Designing a nanobody against a Microbacteriaceae glutaminase

An arginine sits on one helix of this Microbacteriaceae glutaminase, its long, positively charged side chain set among a glutamate, a methionine and a pair of valines. That helix and a second one, distant in sequence, form most of the site for our binder, a nanobody. Every structure and outcome here is computed, and none comes from measurement.

Target sequence: MNDPVAGIREMLSRAVVVLDHAGARDEAIARFVSPRRRLGFTRPAVMLPLGRVWRLGVLLLERDATVYATGSITRVTEPVRPNYQSLSAEQRRGYRAAAFKGGFAQGETVNFDATVIELDATQLRSSRGPLFLRGDSALVRWSRSAPDDDATDLESYLSDRVSLLVNPPEGA

Starting nanobody: QVQLQESGGGLVQAGGSLRLSCAASGNPLSLLEMGWYRQAPGKEREFVAAIVLKSITLYADSVKGRFTISRDNAKNTVYLQMNSLKPEDTAVYYCASGGGEYWGQGTQVTVSS

Folding the sequences together gives this model.
């Protein structure tokens, strides 16, 4: 069969089944809403929750098999001084405060700025993102700086990353 | 359209080892998950081990640490290495693909005390 998108969908579906059955630890995914000024008030930044994903390195995977290119990550922390935090434009501190205001649990990891990967053969053949097609082969760019010759086939990539969540190394 | 052929069963003394093989052919998408189930007389068929995608392995608690599933993707062959065999491992072992959509005919494993 020369339908590589059907192959990608089946591989992602099998990964979801394994991860869900194992109760693998998932993480939040959210949309970052920038601070803005309106009518003399500064509306602070917030992370709006979008759901749960399994983080598989450069890919994020939802239970409905939607796949994302991994974006940025922050960890939920309570602001030390509310007025300082609400006025700050400092990027990393702002992301942490926005996640707290979004109501995520203390210490929880929140993924944001992730981009949905459309499973379309034409788009995947021209993709510069983490998932792409070379001919009928599905490949993963495991880092943004890695050359395409270092790409790993999707089946191997998923196998390795899912194994880490399902069979985590003891004592590591 | 999947064909599964088991081999490697037999009679072995407790504490011994056997290696089962399952040669598979057919639709590659149906072979993304392959595994072993077993059925003792008068009992329901039970899950033993599976390999998903290239190398994700899953085991029933009763065989963890004693059995190892592996896969030779070039030959489309899945193996079950069974060590430290016990009489309660006596069963017909079936290869399956697609989470039980396709089954082989089974191979008998008998472990004597």
């Amino acid at each position: 069969m020369n339908d590589p998108v059907a192959g990608i969908r089946e591989m992602l579906s099998r990964a979801v089944v394994v991860l869900d059955h194992a109760g693998a630890r998932d993480e939040a995914i959210a949309r970052f809403v920038s601070p803005r000024r309106r009518l003399g008030f500064t509306r602070p930044a917030v992370m709006l929750p979008l759901g749960r994903v399994w983080r598989l390195g450069v890919l994020l995977l939802e239970r409905d098999a939607t796949v994302y290119a991994t974006g940025s990550i922050t960890r939920v922390t309570e602001p030390v001084r509310p007025n300082y935090q609400s006025l700050s434009a400092e990027q990393r501190r702002g992301y942490r405060a926005a996640a707290f205001k979004g109501g995520f649990a203390q210490g929880e990891t929140v993924n944001f700025d992730a981009t949905v990967i459309e499973l379309d053969a034409t788009q995947l053949r021209s993709s510069r993102g983490p998932l792409f097609l070379r001919g009928d082969s599905a490949l993963v760019r495991w880092s943004r700086s890695a050359p395409d010759d270092d790409a790993t086939d999707l089946e191997s990539y998923l196998s390795d990353r899912v194994s880490l969540l399902v069979n985590p190394p003891e004592g590591a | 359209q999947v064909q599964l052929q088991e081999s490697g069963g037999g009679l072995v003394q407790a504490g011994g080892s056997l290696r089962l093989s399952c040669a598979a052919s057919g639709n590659p998408l149906s072979l993304l998950e392959m595994g072993w189930y077993r059925q003792a007389p008068g009992k329901e068929r039970e899950f033993v081990a599976a390999i998903v995608l290239k190398s994700i392995t899953l085991y029933a608690d009763s065989v963890k640490g004693r059995f190892t599933i592996s896969r030779d993707n070039a030959k489309n062959t899945v193996y079950l290495q069974m060590n430290s065999l016990k009489p309660e491992d006596t069963a017909v072992y079936y290869c399956a693909s697609g989470g039980g959509e396709y089954w082989g005919q089974g191979t008998q494993v008998t472990v004597s005390s």

Numbering runs sequentially along each chain, with no antibody scheme. In the binder's first binding loop, CDR1, Leu29 and Leu32 rest against target Glu10, while Glu33 forms a salt bridge with the arginine, Arg14. In CDR2, Val52 touches target Val18, and residues 53 to 57 run along the second helix and its flanking loops. Each step alters the reference, meaning the best design so far, and is judged against it.

1. After p.Leu53Asp, does the binder hold the target more or less avidly? Result: Far less avidly, by prediction, so the reference stays. Binder Leu53 nestles against target Met11, Glu155 and Leu158, whereas the aspartate variant has no reliable placement. The likely reason is that a short, charged side chain gives up hydrophobic contact and brings a negative charge close to Glu155.

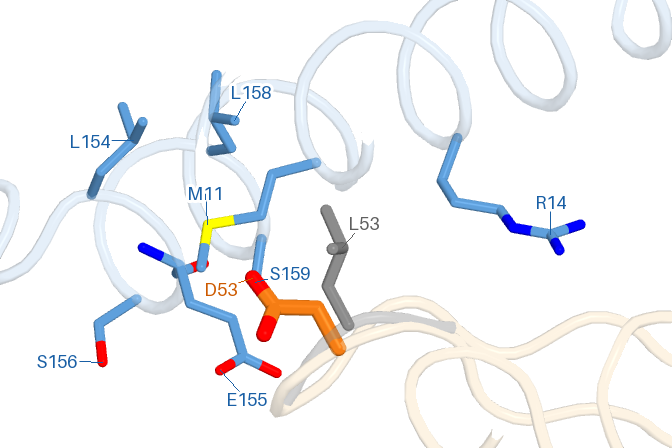
The p.Leu53Asp change overlaid on the reference pose near target Met11, Glu155 and Leu158, with the old side chain gray, the new one orange and target residues blue. Only one of the repeated predictions is pictured each time, with dashes for its possible hydrogen bonds; only those that persist from model to model count as bonds in the text.

2. Is there any binding penalty from p.Leu32Ala, p.Ile56Leu and p.Gly98Ser? Result: Yes, a large predicted penalty, and all are dropped. In the reference, binder Leu32 lies against target Glu10 and Met11, Ile56 lies against Ser159 and Val162, and Gly98, in CDR3, grazes Arg14. The variant finds no convincing position. Trimming one hydrophobic side chain and reshaping another may loosen the fit, but their effects cannot be separated.

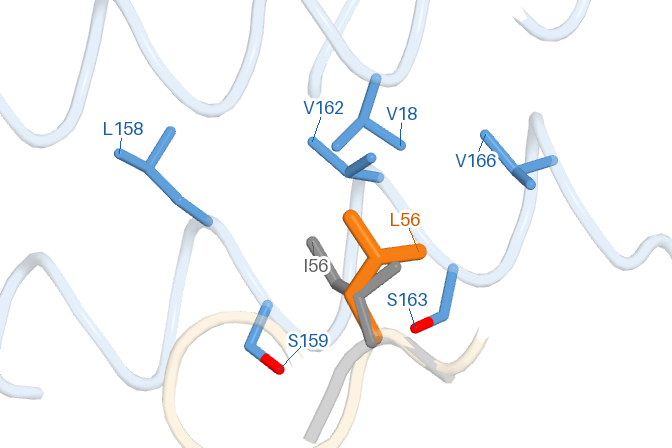
The p.Ile56Leu change overlaid on the reference pose near target Ser159 and Val162.

3. With p.Leu32Asn, p.Lys54Arg and p.Ile56Tyr, is binding stronger or weaker? Result: Much weaker, as modelled, and the reference stands. Binder Lys54 ordinarily makes a salt bridge to target Asp153 and a hydrogen bond to Ser156. Arginine keeps the charge, but the variant's placement is too uncertain to read its contacts. Polarity at binder position 32 or bulk at 56 could also be responsible.

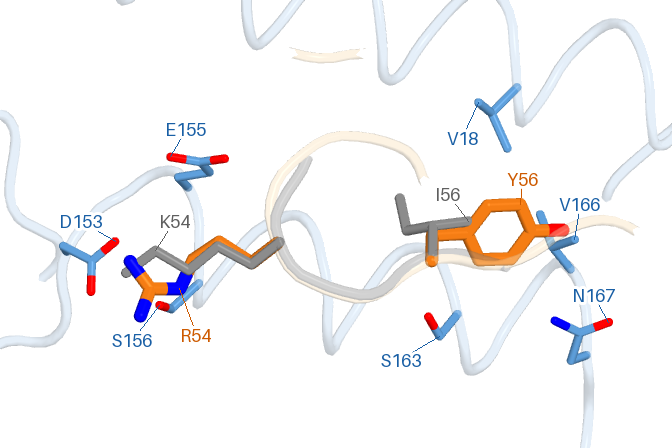
The p.Lys54Arg and p.Ile56Tyr changes overlaid near target Asp153, Ser156, Ser163 and Val166.

4. After p.Ile56Ser alone, does the nanobody bind more or less avidly? Result: Far less avidly in the prediction, so isoleucine stays. Its contacts with target Ser159 and Val162 give way to a complex with no dependable arrangement. This isolated change suggests that binder position 56 needs a nonpolar surface that small, polar serine cannot supply.

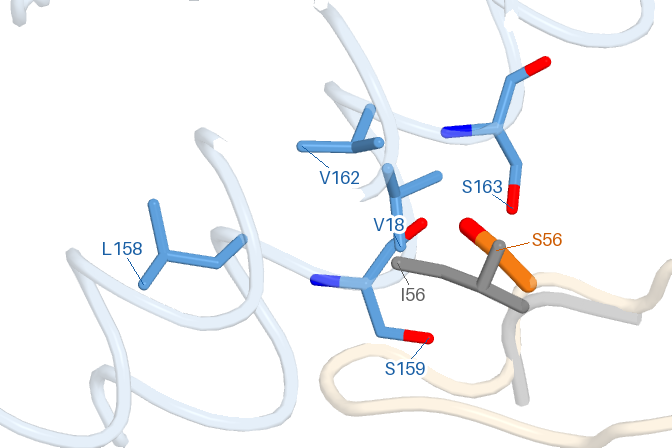
The p.Ile56Ser change overlaid near target Val18, Ser159 and Val162.

5. Does p.Glu33Met carry a binding penalty? Result: None; it is a predicted bonus, and Met33 enters the reference. The salt bridge to target Arg14 is replaced by methionine lying against that same residue. Binder Leu58 also gains contact with target Val18, while binder Ser55 loses a backbone hydrogen bond to Ser159. Arginine has a hydrocarbon stem beneath its charged tip, so a flexible nonpolar partner may suit it better here than a carboxylate, which is costly to strip of water.

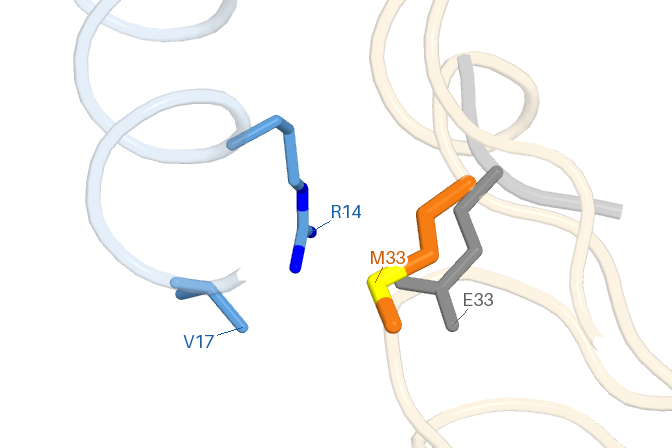
The p.Glu33Met change beside target Arg14 and Val17.

6. Which word fits binding after p.Met33Gln and p.Gly98Tyr, stronger or weaker? Result: Weaker, by a wide computed margin, and neither is kept. Binder Met33 leans on target Arg14 and Gly98 just brushes it, but the variant cannot be placed with assurance. A more polar residue at 33 and a bulky ring at 98 could each disturb the fit around the arginine.

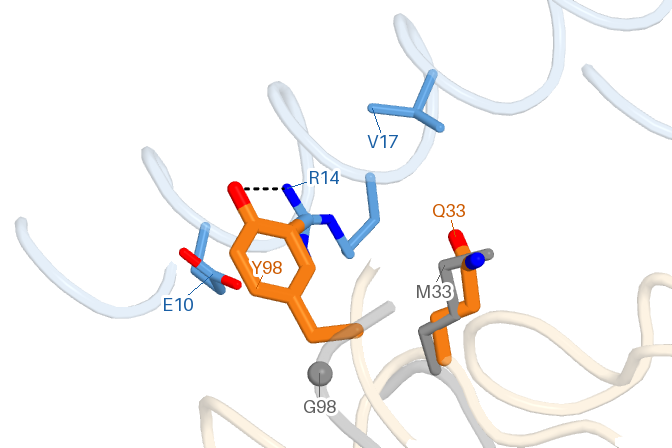
The p.Gly98Tyr and p.Met33Gln changes beside target Glu10, Arg14 and Val17.

7. After p.Leu29Gln and p.Leu32Lys, is the target held more or less avidly? Result: Much less avidly, the prediction says, so both leucines remain. Binder Leu29 covers target Ala6, Gly7 and Glu10, and Leu32 covers Glu10 and Met11. Lysine could in principle pair with Glu10, yet no credible complex emerges. This stretch of helix seems to prefer nonpolar cover.

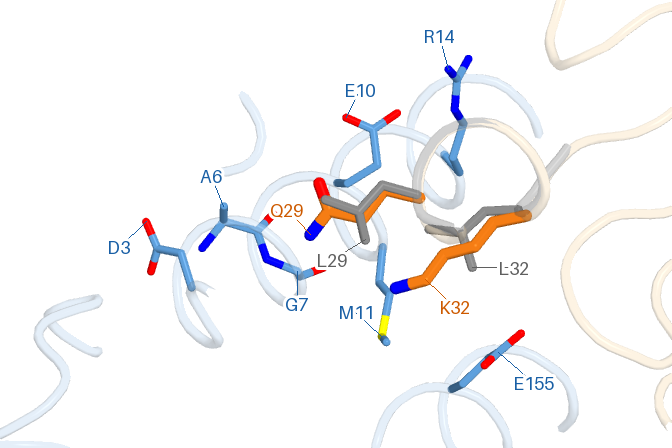
The p.Leu32Lys and p.Leu29Gln changes overlaid near target Ala6, Gly7, Glu10 and Met11.

8. Is there a binding penalty for p.Leu53His with p.Ile56Ala? Result: Yes, a heavy one is predicted, and the reference holds. The original binder residues meet target Met11, Leu158 and Val162, among others; the variant has no clear docking position. Histidine is more polar than leucine and alanine is smaller than isoleucine, so both may erode the hydrophobic contact.

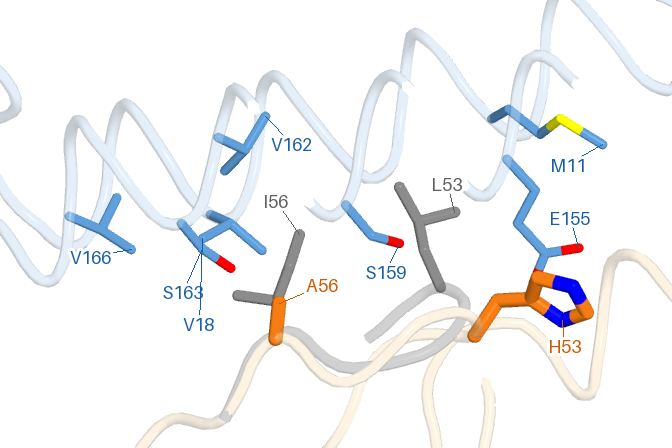
The p.Ile56Ala and p.Leu53His changes overlaid near target Met11, Glu155, Ser159 and Val162.

9. Do p.Pro28Ser, p.Leu53Phe and p.Gly99Glu make binding stronger or weaker? Result: Neither; predicted binding is about equal, and the reference is unchanged. Binder Phe53 keeps leucine's partners and adds target Arg14, Ala15 and Ser159. Glu99 reaches target Val17, where glycine only skimmed Arg14, and position 28 makes no lasting contact either way. Binder Leu32 gains target Arg14, and Phe47 and Leu58 gain His21. However, binder Lys54 loses its Asp153 salt bridge, its packing against Glu155 and a backbone hydrogen bond to Ser159, so gains and losses may cancel.

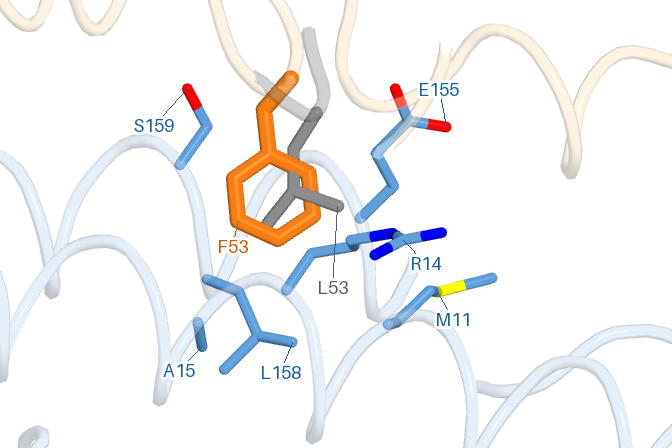
The p.Leu53Phe change among target Met11, Arg14, Ala15, Glu155, Leu158 and Ser159.

10. After p.Leu53Phe, p.Ile56Val and p.Gly99Glu, does the binder grip more or less avidly? Result: More avidly, as computed, and all three are carried forward. Phe53 and Glu99 make the contacts seen in step 9, and Lys54 suffers the same losses. Binder Val56 keeps target Ser159 and Val162 and adds Ser163, binder Leu58 reaches His21, and binder Glu101 forms a salt bridge with Arg14. The smaller valine may help the loop settle around phenylalanine, although this variant also differs from step 9 in retaining Pro28.

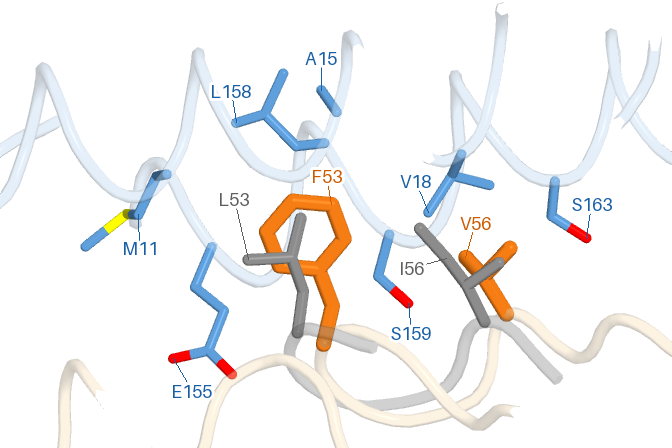
The p.Leu53Phe and p.Ile56Val changes beside target Met11, Ala15, Leu158, Ser159 and Ser163.

11. Any binding penalty from p.Leu29Trp, p.Phe53Thr and p.Glu99Asp? Result: Yes, a severe modelled penalty, and none is adopted. Binder Leu29 touches target Gly7 and Glu10, Phe53 spans both helices, and Glu99 touches Val17; the variant's contacts are unresolved. Threonine is probably too small to replace the ring, though the other changes may share the blame.

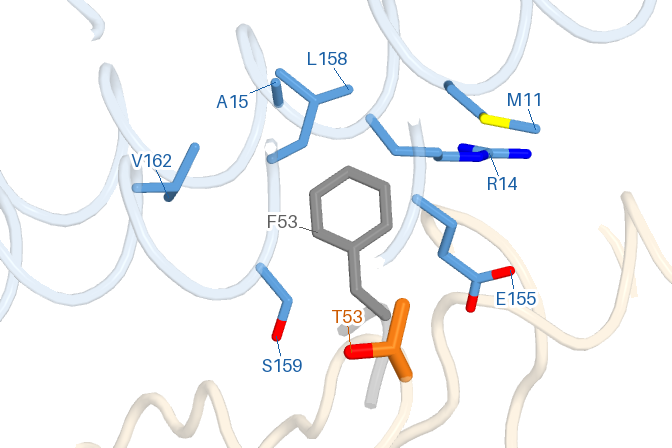
The p.Phe53Thr change overlaid near target Met11, Ala15 and Leu158.

12. Is binding with p.Gly98Arg and p.Glu101Asp stronger or weaker? Result: Stronger, by prediction, and both join the reference. Where glycine hardly met the target, binder Arg98 forms a salt bridge with Glu10, despite lying near the like charge of target Arg14. Binder Asp101 gives up the bridge to Arg14 and has no consistent contact, while Thr57 gains a backbone hydrogen bond to target Asn167. The new pairing plausibly outweighs the costs, but neither change is tested alone.

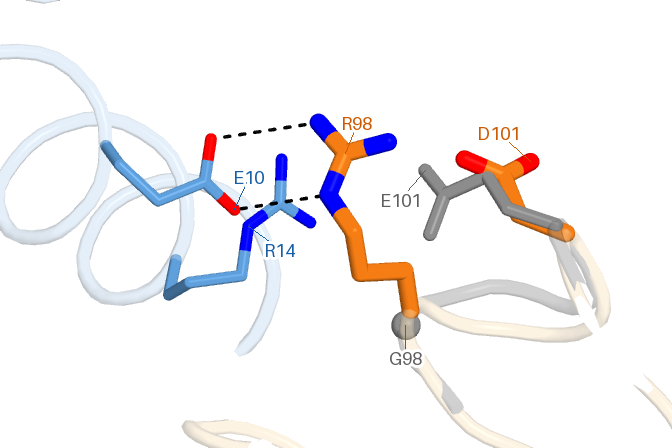
The p.Gly98Arg and p.Glu101Asp changes beside target Glu10 and Arg14.

13. After p.Phe53Arg, does the nanobody bind more or less avidly? Result: It is expected to bind far less avidly, so Phe53 stays. The ring's broad contact across both helices gives way to an ill-defined complex. Target Glu155 offers an opposite charge, but Met11, Ala15 and Leu158 are nonpolar and Arg14 is positive. Together with step 1, this suggests that the spot disfavors charge of either sign.

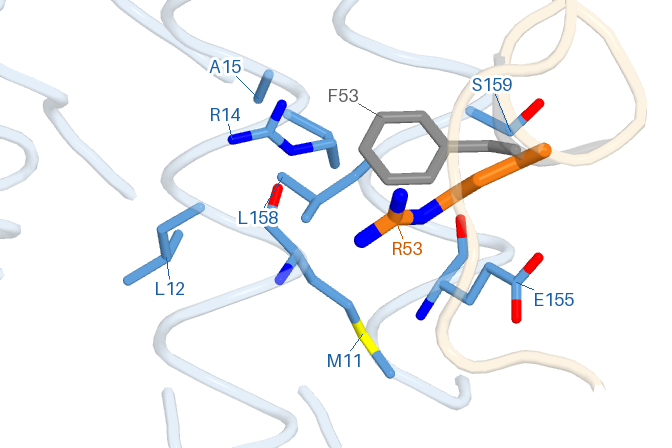
The p.Phe53Arg change overlaid near target Met11, Arg14, Glu155 and Leu158.

14. Do p.Val56Asn and p.Arg98Lys bring a binding penalty? Result: Yes, a large computed one, and both are discarded. Binder Val56 now lies along target Ser159, Val162, Ser163 and Val166, and Arg98 pairs with Glu10. The variant yields no trustworthy arrangement. Asparagine may repeat serine's polarity problem from step 4, and lysine, though positive, lacks arginine's broad hydrogen-bonding tip.

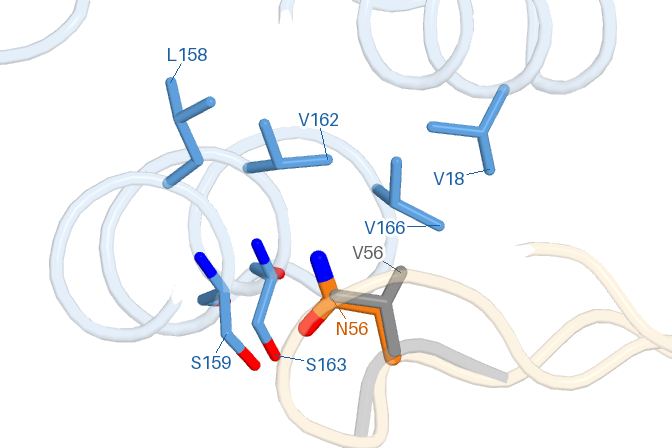
The p.Val56Asn change overlaid near target Ser159, Val162, Ser163 and Val166.

15. Which describes binding with p.Leu58Trp and p.Arg98His, stronger or weaker? Result: Far weaker in the prediction, so the reference is retained. Binder Trp58 keeps leucine's contacts with target Val18 and His21 and adds a hydrogen bond to His21. His98, however, loses the Glu10 salt bridge and only grazes target Arg14. Binder Val56 also parts from target Val166, and Thr57 loses its bond to Asn167. The missing salt bridge, or tryptophan nudging CDR2 aside, could outweigh the added bond.

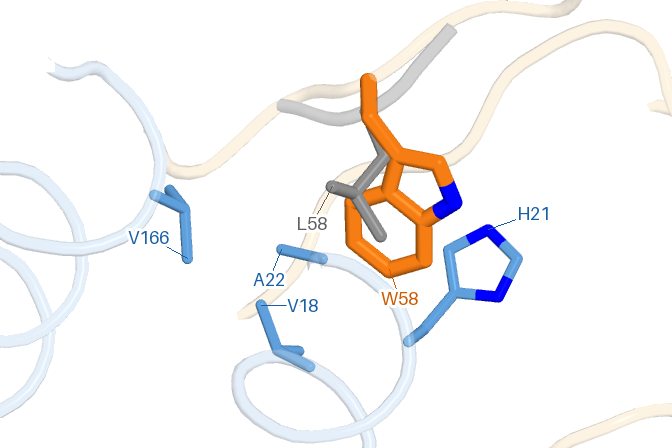
The p.Leu58Trp change beside target Val18, His21, Ala22 and Val166.

16. After p.Leu32Asn, does the binder hold on more or less avidly? Result: Less avidly, as modelled, and leucine is kept. Binder Leu32 presses against target Glu10, Met11 and Arg14, whereas asparagine scarcely reaches them or Glu155. Binder Arg98 gains packing against Arg14, but Ser55 and Thr57 lose their backbone hydrogen bonds to target Ser159 and Asn167. The leucine therefore appears to help seat the neighboring loop as well as its own.

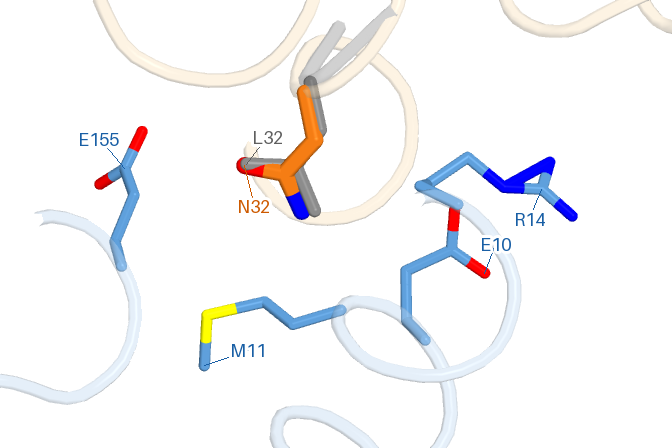
The p.Leu32Asn change beside target Glu10, Met11, Arg14 and Glu155.

The best design overall is the reference from step 12, predicted to bind far better than the start, with a well-defined modelled interface. It carries p.Glu33Met, p.Leu53Phe, p.Ile56Val, p.Gly98Arg, p.Gly99Glu and p.Glu101Asp.

Final nanobody: QVQLQESGGGLVQAGGSLRLSCAASGNPLSLLMMGWYRQAPGKEREFVAAIVFKSVTLYADSVKGRFTISRDNAKNTVYLQMNSLKPEDTAVYYCASREGDYWGQGTQVTVSS

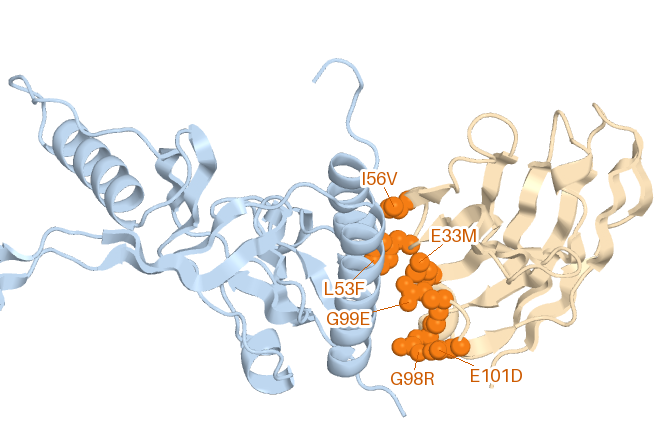
The whole final complex, with the target pale blue, the binder pale orange and side chains that differ from the start as orange spheres.

For this target, the predictions favor a hydrophobic center in CDR2: phenylalanine or leucine at binder position 53, against target Met11 and Leu158, and valine or isoleucine at 56, against Val162. In CDR1 they favor leucine at 32 and methionine at 33, which ends up against target Val17. Binder Leu29, Val52 and Leu58 extend the nonpolar cover, while Lys54, Ser55 and Thr57 supply hydrogen bonds to target Ser156, Ser159 and Asn167. In CDR3, the favored design has Arg98 pairing with target Glu10 and Glu99 touching Val17, though both are supported only by combined changes.

The predictions argue against charge at binder position 53 and small polar side chains at 32 or 56. Less certainly, since other changes accompany them, they also disfavor bulky rings at 29, 56, 58 and 98. Extra contacts alone do not ensure better predicted binding, so check what each change costs elsewhere in the interface.